The target was the ubiquitin-like domain of ubiquitin-like protein 4A-B from Oncorhynchus mykiss.

Target sequence: MILTIKPLKGKECNVQVTEDEKVSMVKELVSERLNIPANQQRLLYKGKALADEYRLSDYSIGPEAKLNLVVRPAGE

Starting minibinder: SKEEIREFIVDFLKEALEGKVENPKEFLREVVEQIGKEELKEIIREFFKEAIKEYGEEAEKMYNEFIYIIERL

A model of the two together, with the target as the first chain:
Amino acid sequence: MILTIKPLKGKECNVQVTEDEKVSMVKELVSERLNIPANQQRLLYKGKALADEYRLSDYSIGPEAKLNLVVRPAGE
Amino acid sequence: SKEEIREFIVDFLKEALEGKVENPKEFLREVVEQIGKEELKEIIREFFKEAIKEYGEEAEKMYNEFIYIIERL
């Protein structure tokens, strides 16, 4: 399925994943597309922050979902 | 840019009006950390000025809820 990643600053990107993929893998794909280190990424869906160890299906994220991306320095 | 930040926030507010947002608090917190409470409140105020014309009381209640949350962050 294709997810749209909407960063606070910059252009949207799309990533292709399956629903059983971990949030950490989505962050790695976003890192490849936007050149943002995964540990600086905060992903949100419908207002909820997504934790790295959970799967997209754990958040009921499906096809054509839009995720918000906020970038923070690592360790914050 | 400021236009990009505004668009990011406005897109979320549109989803909230459509009933697609379950809990806005974490999104609002993340944006406050980036731009501060006052700028976020201003963008929300500008958006809801138009939304209240279209949706009336429902939009006004949501505006007041969001301002209440932001002030307690």

All structures and binding outcomes here were predicted rather than measured, with designs compared by a model's score for their interface.

Trial 1 changed the binder's phenylalanine 8 to leucine, arginine 29 to lysine and glutamate 30 to leucine. The variant was far inferior by the score, and the starting design remained the incumbent. In helix 1, Phe8 had packed against target Lys6, Pro7, Leu8, Asn68, Leu69 and Val70. In helix 2, Glu30 had rested on target Arg42, Leu44 and Val70 and formed a salt bridge with Arg72, which binder Arg29 only grazed. The variant could not be placed reliably on the target, and no single substitution could be blamed.

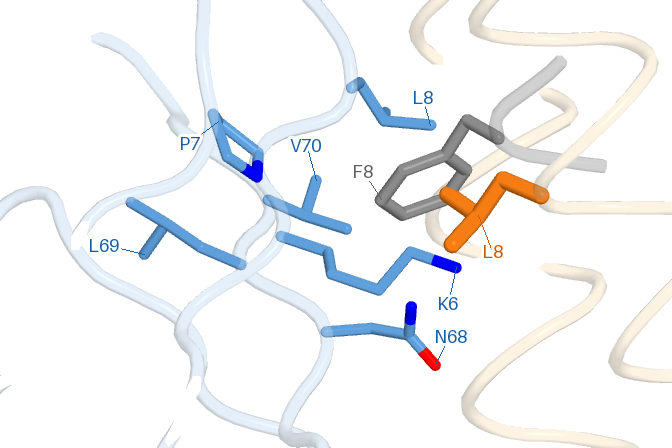
Phenylalanine 8 to leucine, with the old side chain gray, the new one orange, and target Lys6, Pro7, Leu8, Asn68, Leu69 and Val70 blue. These views use one predicted model apiece and draw its polar contacts as dashes; the text counts only contacts that most of the models share.

Trial 2, isoleucine 44 to valine, left the score about level and the incumbent in place. Neither side chain at this helix 3 position made lasting contact with the target. Elsewhere, binder Glu33 traded packing for a salt bridge with target Arg72, and binder Phe8 lost contact with target Lys6.

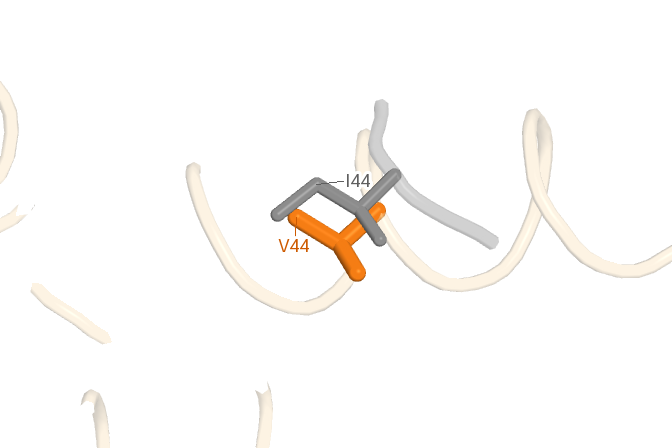
Isoleucine 44 to valine, with no target residue near enough to draw.

Trial 3 combined glutamate 7 to lysine, glutamine 34 to valine and glutamate 65 to arginine. This design was predicted to bind more tightly and became the incumbent. Gln34, in helix 2, had touched target Leu8 and Val70 and hydrogen-bonded to the Val71 backbone, whereas valine kept only the Leu8 contact. Binder positions 7 and 65, in helices 1 and 4, had no steady partner on the target before or after. The contacts did not explain the gain.

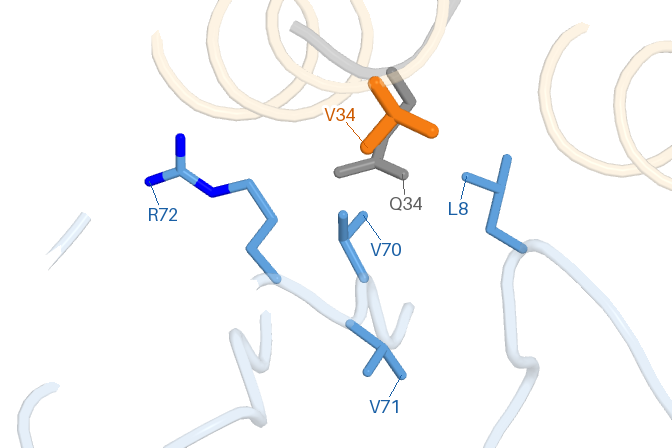
Glutamine 34 to valine, beside target Leu8, Val70, Val71 and Arg72.

Trial 4 changed phenylalanine 8 to isoleucine, aspartate 11 to leucine and valine 21 to phenylalanine. Predicted to bind far more weakly, it was dropped. It removed both the aromatic ring lying on the target and the salt bridge from Asp11, in helix 1, to target Lys6. Binder Val21, in a loop, had only brushed target Lys46. No dependable complex emerged, and the effects could not be separated.

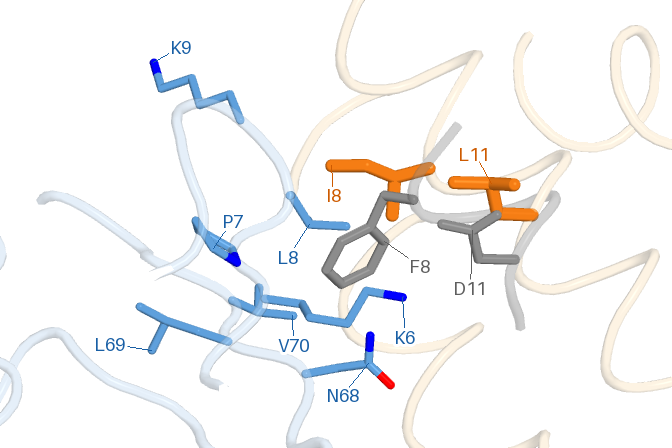
Phenylalanine 8 to isoleucine and aspartate 11 to leucine, facing target Lys6 through Lys9 and Asn68 through Val70.

Trial 5, glutamate 26 to aspartate, was superior by the score and was carried forward. This helix 2 residue still packed against target Ala49 and hydrogen-bonded to its backbone, and now also touched target Lys48. Aspartate carries the same charge on a chain one methylene shorter, which probably let it sit more snugly against this target loop.

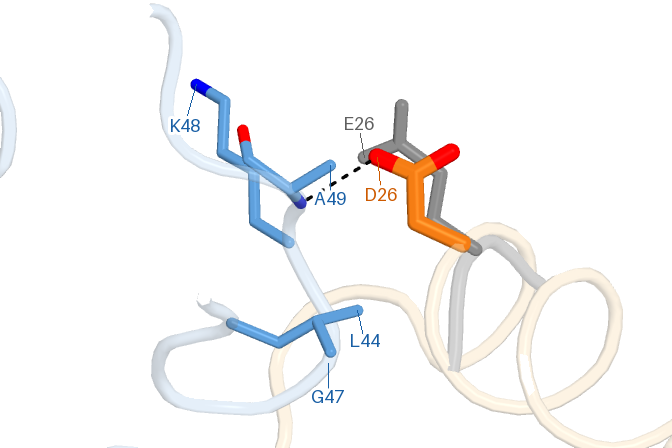
Glutamate 26 to aspartate, near target Leu44, Gly47, Lys48 and Ala49.

Trial 6 changed glutamate 30 to alanine. The variant was predicted to bind more weakly and was not kept. Alanine still touched target Val70 but gave up the packing on Arg42 and Leu44 and the salt bridge to Arg72. A new bridge from binder Glu33 to target Arg42 did not make up the difference, suggesting that this site suited glutamate's combination of reach and negative charge.

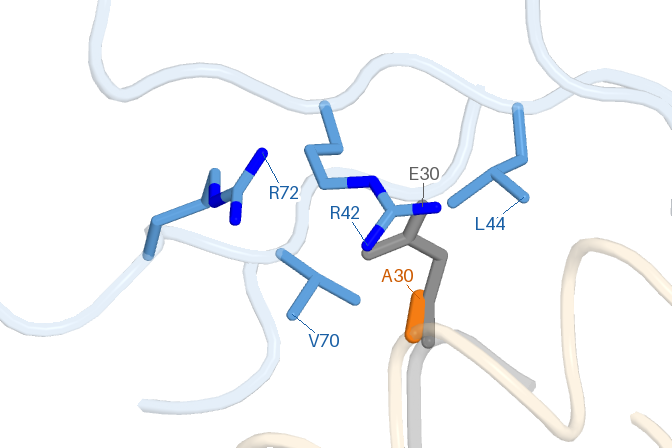
Glutamate 30 to alanine, among target Arg42, Leu44, Val70 and Arg72.

Trial 7, glutamate 58 to lysine, made little difference to predicted binding, so the incumbent stayed. Neither residue engaged the target from this site in helix 4, which probably explained why reversing the charge mattered so little.

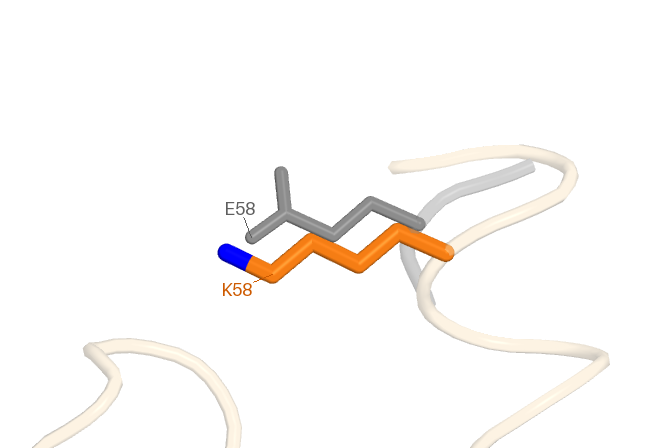
Glutamate 58 to lysine, with no target residue within drawing range.

Trial 8 changed isoleucine 5 to aspartate. Predicted to bind more tightly, it took over as the incumbent. Ile5, in helix 1, had packed against target Leu8 and Lys9. Aspartate retained the Leu8 contact and formed a salt bridge with Lys9, so pairing with the lysine's charge appeared to be worth more than nonpolar contact with it.

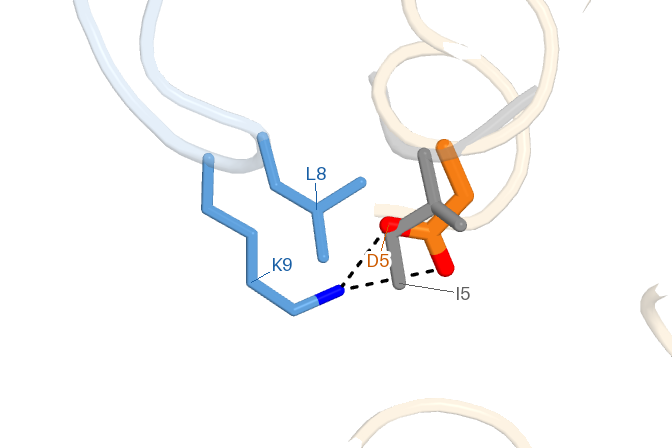
Isoleucine 5 to aspartate, next to target Leu8 and Lys9.

Trial 9 combined aspartate 5 to asparagine, aspartate 26 to glutamine and glutamate 30 to valine. By the score it was far inferior, and it was discarded. The acids had respectively paired with target Lys9, held the Lys48 and Ala49 loop, and paired with Arg72. Neutralizing them together plausibly spoiled the match to this basic surface, although the modelled complex was too uncertain to show how.

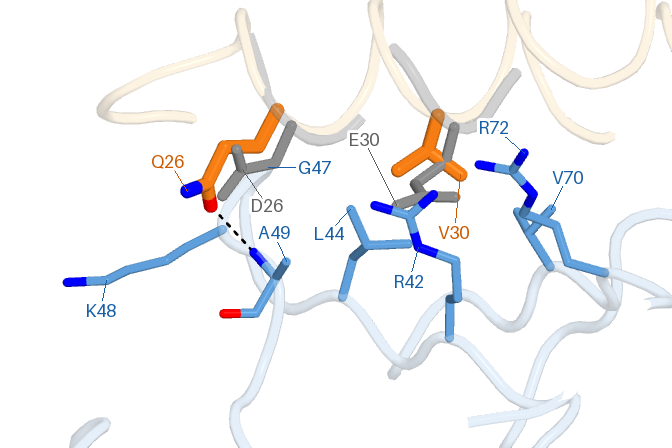
Glutamate 30 to valine and aspartate 26 to glutamine, with target Arg42, Leu44, Lys48, Ala49, Val70 and Arg72.

Trial 10 changed only phenylalanine 8 to leucine. The design was predicted to bind far more weakly and was set aside. Phe8 had covered target Pro7, Leu8, Asn68 and Val70, and with leucine the model found no convincing placement for the binder. Hydrophobicity alone seemed insufficient without the broad, flat ring. This substitution might also have been enough to account for trial 1.

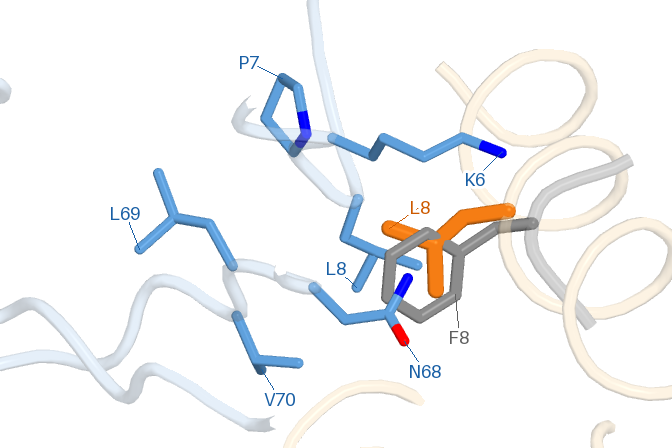
Phenylalanine 8 to leucine, against target Lys6 through Leu8 and Asn68 through Val70.

Trial 11 changed serine 1 to tyrosine, aspartate 11 to phenylalanine and phenylalanine 12 to arginine. The result was far inferior by the score, and the incumbent stood. Binder Ser1 had only skimmed target Lys9, but binder Asp11 had paired with target Lys6, and its helix 1 neighbour Phe12 had lain on target Gly47. Removing an acid and adding an arginine may have been unfavorable near the target's lysines, but there was no trustworthy complex to inspect.

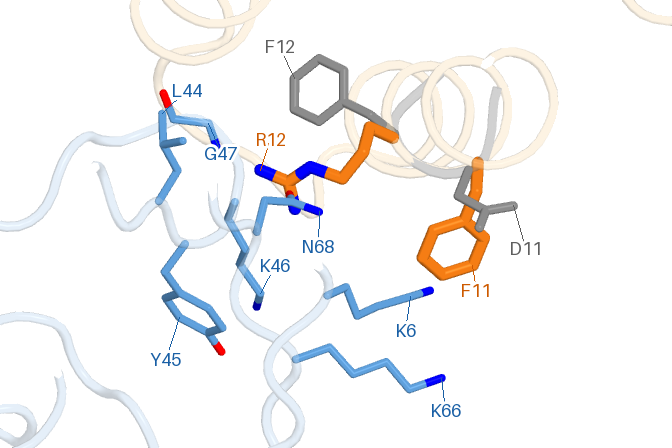
Phenylalanine 12 to arginine and aspartate 11 to phenylalanine, laid onto the earlier design's pose near target Lys6, Lys46, Gly47 and Asn68.

Trial 12 combined aspartate 11 to proline, phenylalanine 27 to tyrosine and valine 34 to isoleucine. It was predicted to bind far more weakly and was not adopted. In helix 2, Tyr27 preserved Phe27's packing on target Gly47 and Asn68 and its main-chain hydrogen bond to Gly47, and added Leu44. Binder Ile34 reached beyond target Leu8 to Val70 and Arg72. However, Pro11 lost the bridge to target Lys6, binder Glu4 lost a hydrogen bond to the target's Gly10 backbone, and binder Asp5 came off target Leu8. Proline, lacking a backbone NH, may have disturbed helix 1 enough to outweigh the added packing.

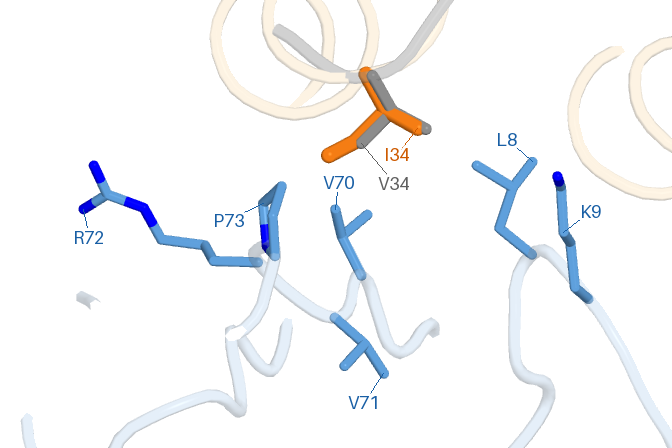
Valine 34 to isoleucine, near target Leu8, Lys9 and Val70 through Pro73.

Trial 13, lysine 20 to leucine, scored about the same as the incumbent, which was retained. Both side chains at this loop position made only glancing contact with target Lys46, consistent with a minor role.

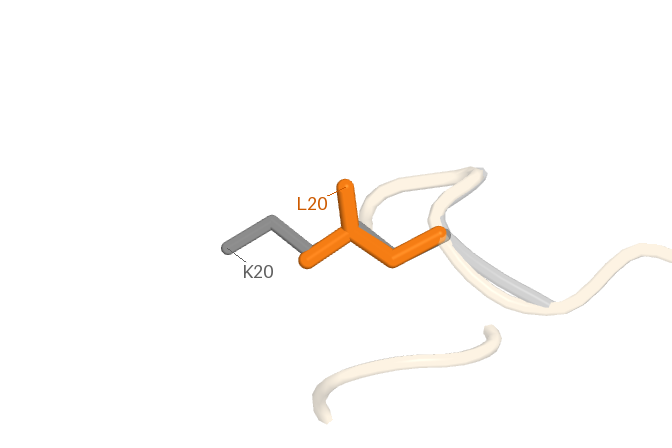
Lysine 20 to leucine, with no target residue close enough to appear.

Trial 14 changed serine 1 to tryptophan, phenylalanine 8 to arginine and phenylalanine 27 to tyrosine. Far inferior by the score, it went no further. Arg8 packed against target Lys6, Pro7 and Leu8 and hydrogen-bonded to the Pro7 and Gly10 backbones, but left Asn68 and Val70. Binder Trp1 and Ile9 picked up target Leu8, Tyr27 again added target Leu44, and binder Glu22 gained a main-chain hydrogen bond with target Lys46. Meanwhile, binder Asp5 left target Leu8 and exchanged its Lys9 salt bridge for simple packing, and binder Glu4 released target Gly10. Given trial 10, the missing ring was a likely contributor, though it was not isolated here.

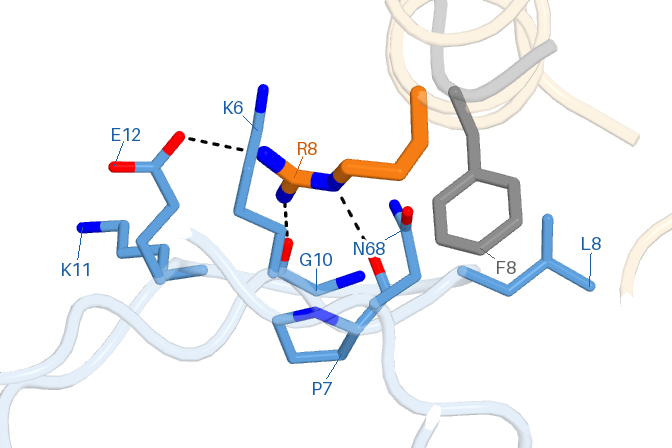
Phenylalanine 8 to arginine, with target Lys6, Pro7, Leu8, Gly10 and Asn68.

Trial 15, asparagine 23 to valine, was predicted to bind far more weakly and was rejected. This loop residue had lightly touched target Lys46, Gly47 and Lys48. Valine made no persistent contact, and binder Glu4 lost its bond to target Gly10. These modest changes did not readily explain so large a drop. Asparagine often caps helices or shapes turns, so it may have helped position helix 2.

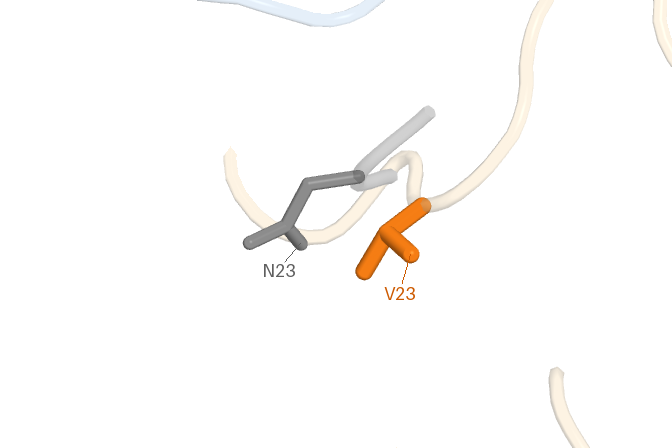
Asparagine 23 to valine, with no target residue near enough to show.

Trial 16 changed aspartate 26 to isoleucine. The variant was far inferior by the score, leaving the incumbent unchanged. Isoleucine still touched target Ala49, but lost the hydrogen bond to its backbone and the Lys48 contact. Binder Phe12 and Phe27 both came away from target Gly47, breaking Phe27's main-chain bond, although binder Phe8 gained target Lys6. A branched, nonpolar side chain apparently loosened the hold on that whole target loop.

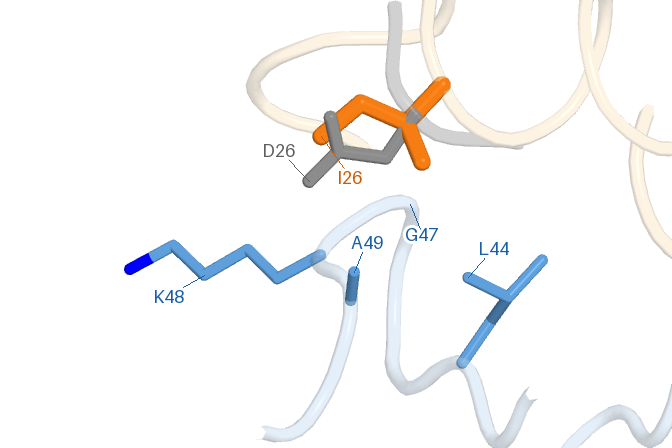
Aspartate 26 to isoleucine, beside target Leu44, Gly47, Lys48 and Ala49.

Trial 17, aspartate 26 to glutamate, was predicted to bind more weakly, and aspartate was kept. Glutamate preserved the packing and hydrogen bond with target Ala49 but lost Lys48. This mirrored trial 5 and supported the inference that length mattered even at equal charge.

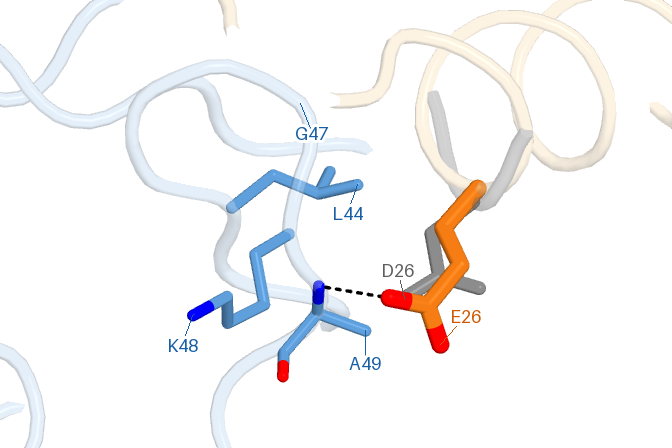
Aspartate 26 to glutamate, facing target Leu44, Gly47, Lys48 and Ala49.

The best design was the incumbent from trial 8, predicted to bind far more tightly than the start and modelled with a confident interface. It carried isoleucine 5 to aspartate, glutamate 7 to lysine, glutamate 26 to aspartate, glutamine 34 to valine and glutamate 65 to arginine.

Final sequence: SKEEDRKFIVDFLKEALEGKVENPKDFLREVVEVIGKEELKEIIREFFKEAIKEYGEEAEKMYNRFIYIIERL

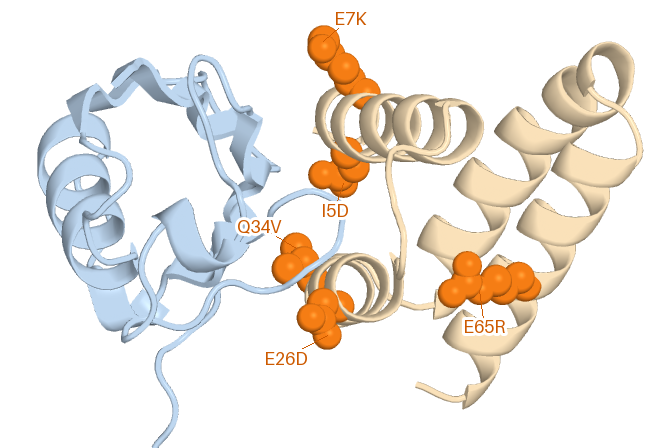
The whole final complex, with the target pale blue, the binder pale orange and side chains that differ from the start as orange spheres.

The predictions favored a binder whose helices 1 and 2 presented an aromatic center bordered by acids. Position 8 called for phenylalanine over target Pro7, Leu8, Asn68 and Val70. Binder Phe12 and Phe27 lay against target Gly47, though neither was varied alone. The favored acids were aspartate at 5 for target Lys9, a short aspartate at 26 for target Lys48 and the Ala49 backbone, and glutamate at 30 to span target Arg42, Leu44 and Val70 and pair with Arg72. Binder Asp11 and Glu33 added salt bridges to target Lys6 and Arg72, and binder Glu4 bonded to target Gly10, but their individual worth was untested. So was that of binder Val34, on target Leu8, and binder Lys7, which ended up near the like charge of target Lys6.

The predictions argued against leucine at binder position 8, valine in place of Asn23, isoleucine or glutamate at 26 and alanine at 30, and less directly against proline in helix 1 or removing several interface acids at once. Substitutions at 20, 44 and 58 changed little, and extra contacts did not rescue variants that had given up established ones.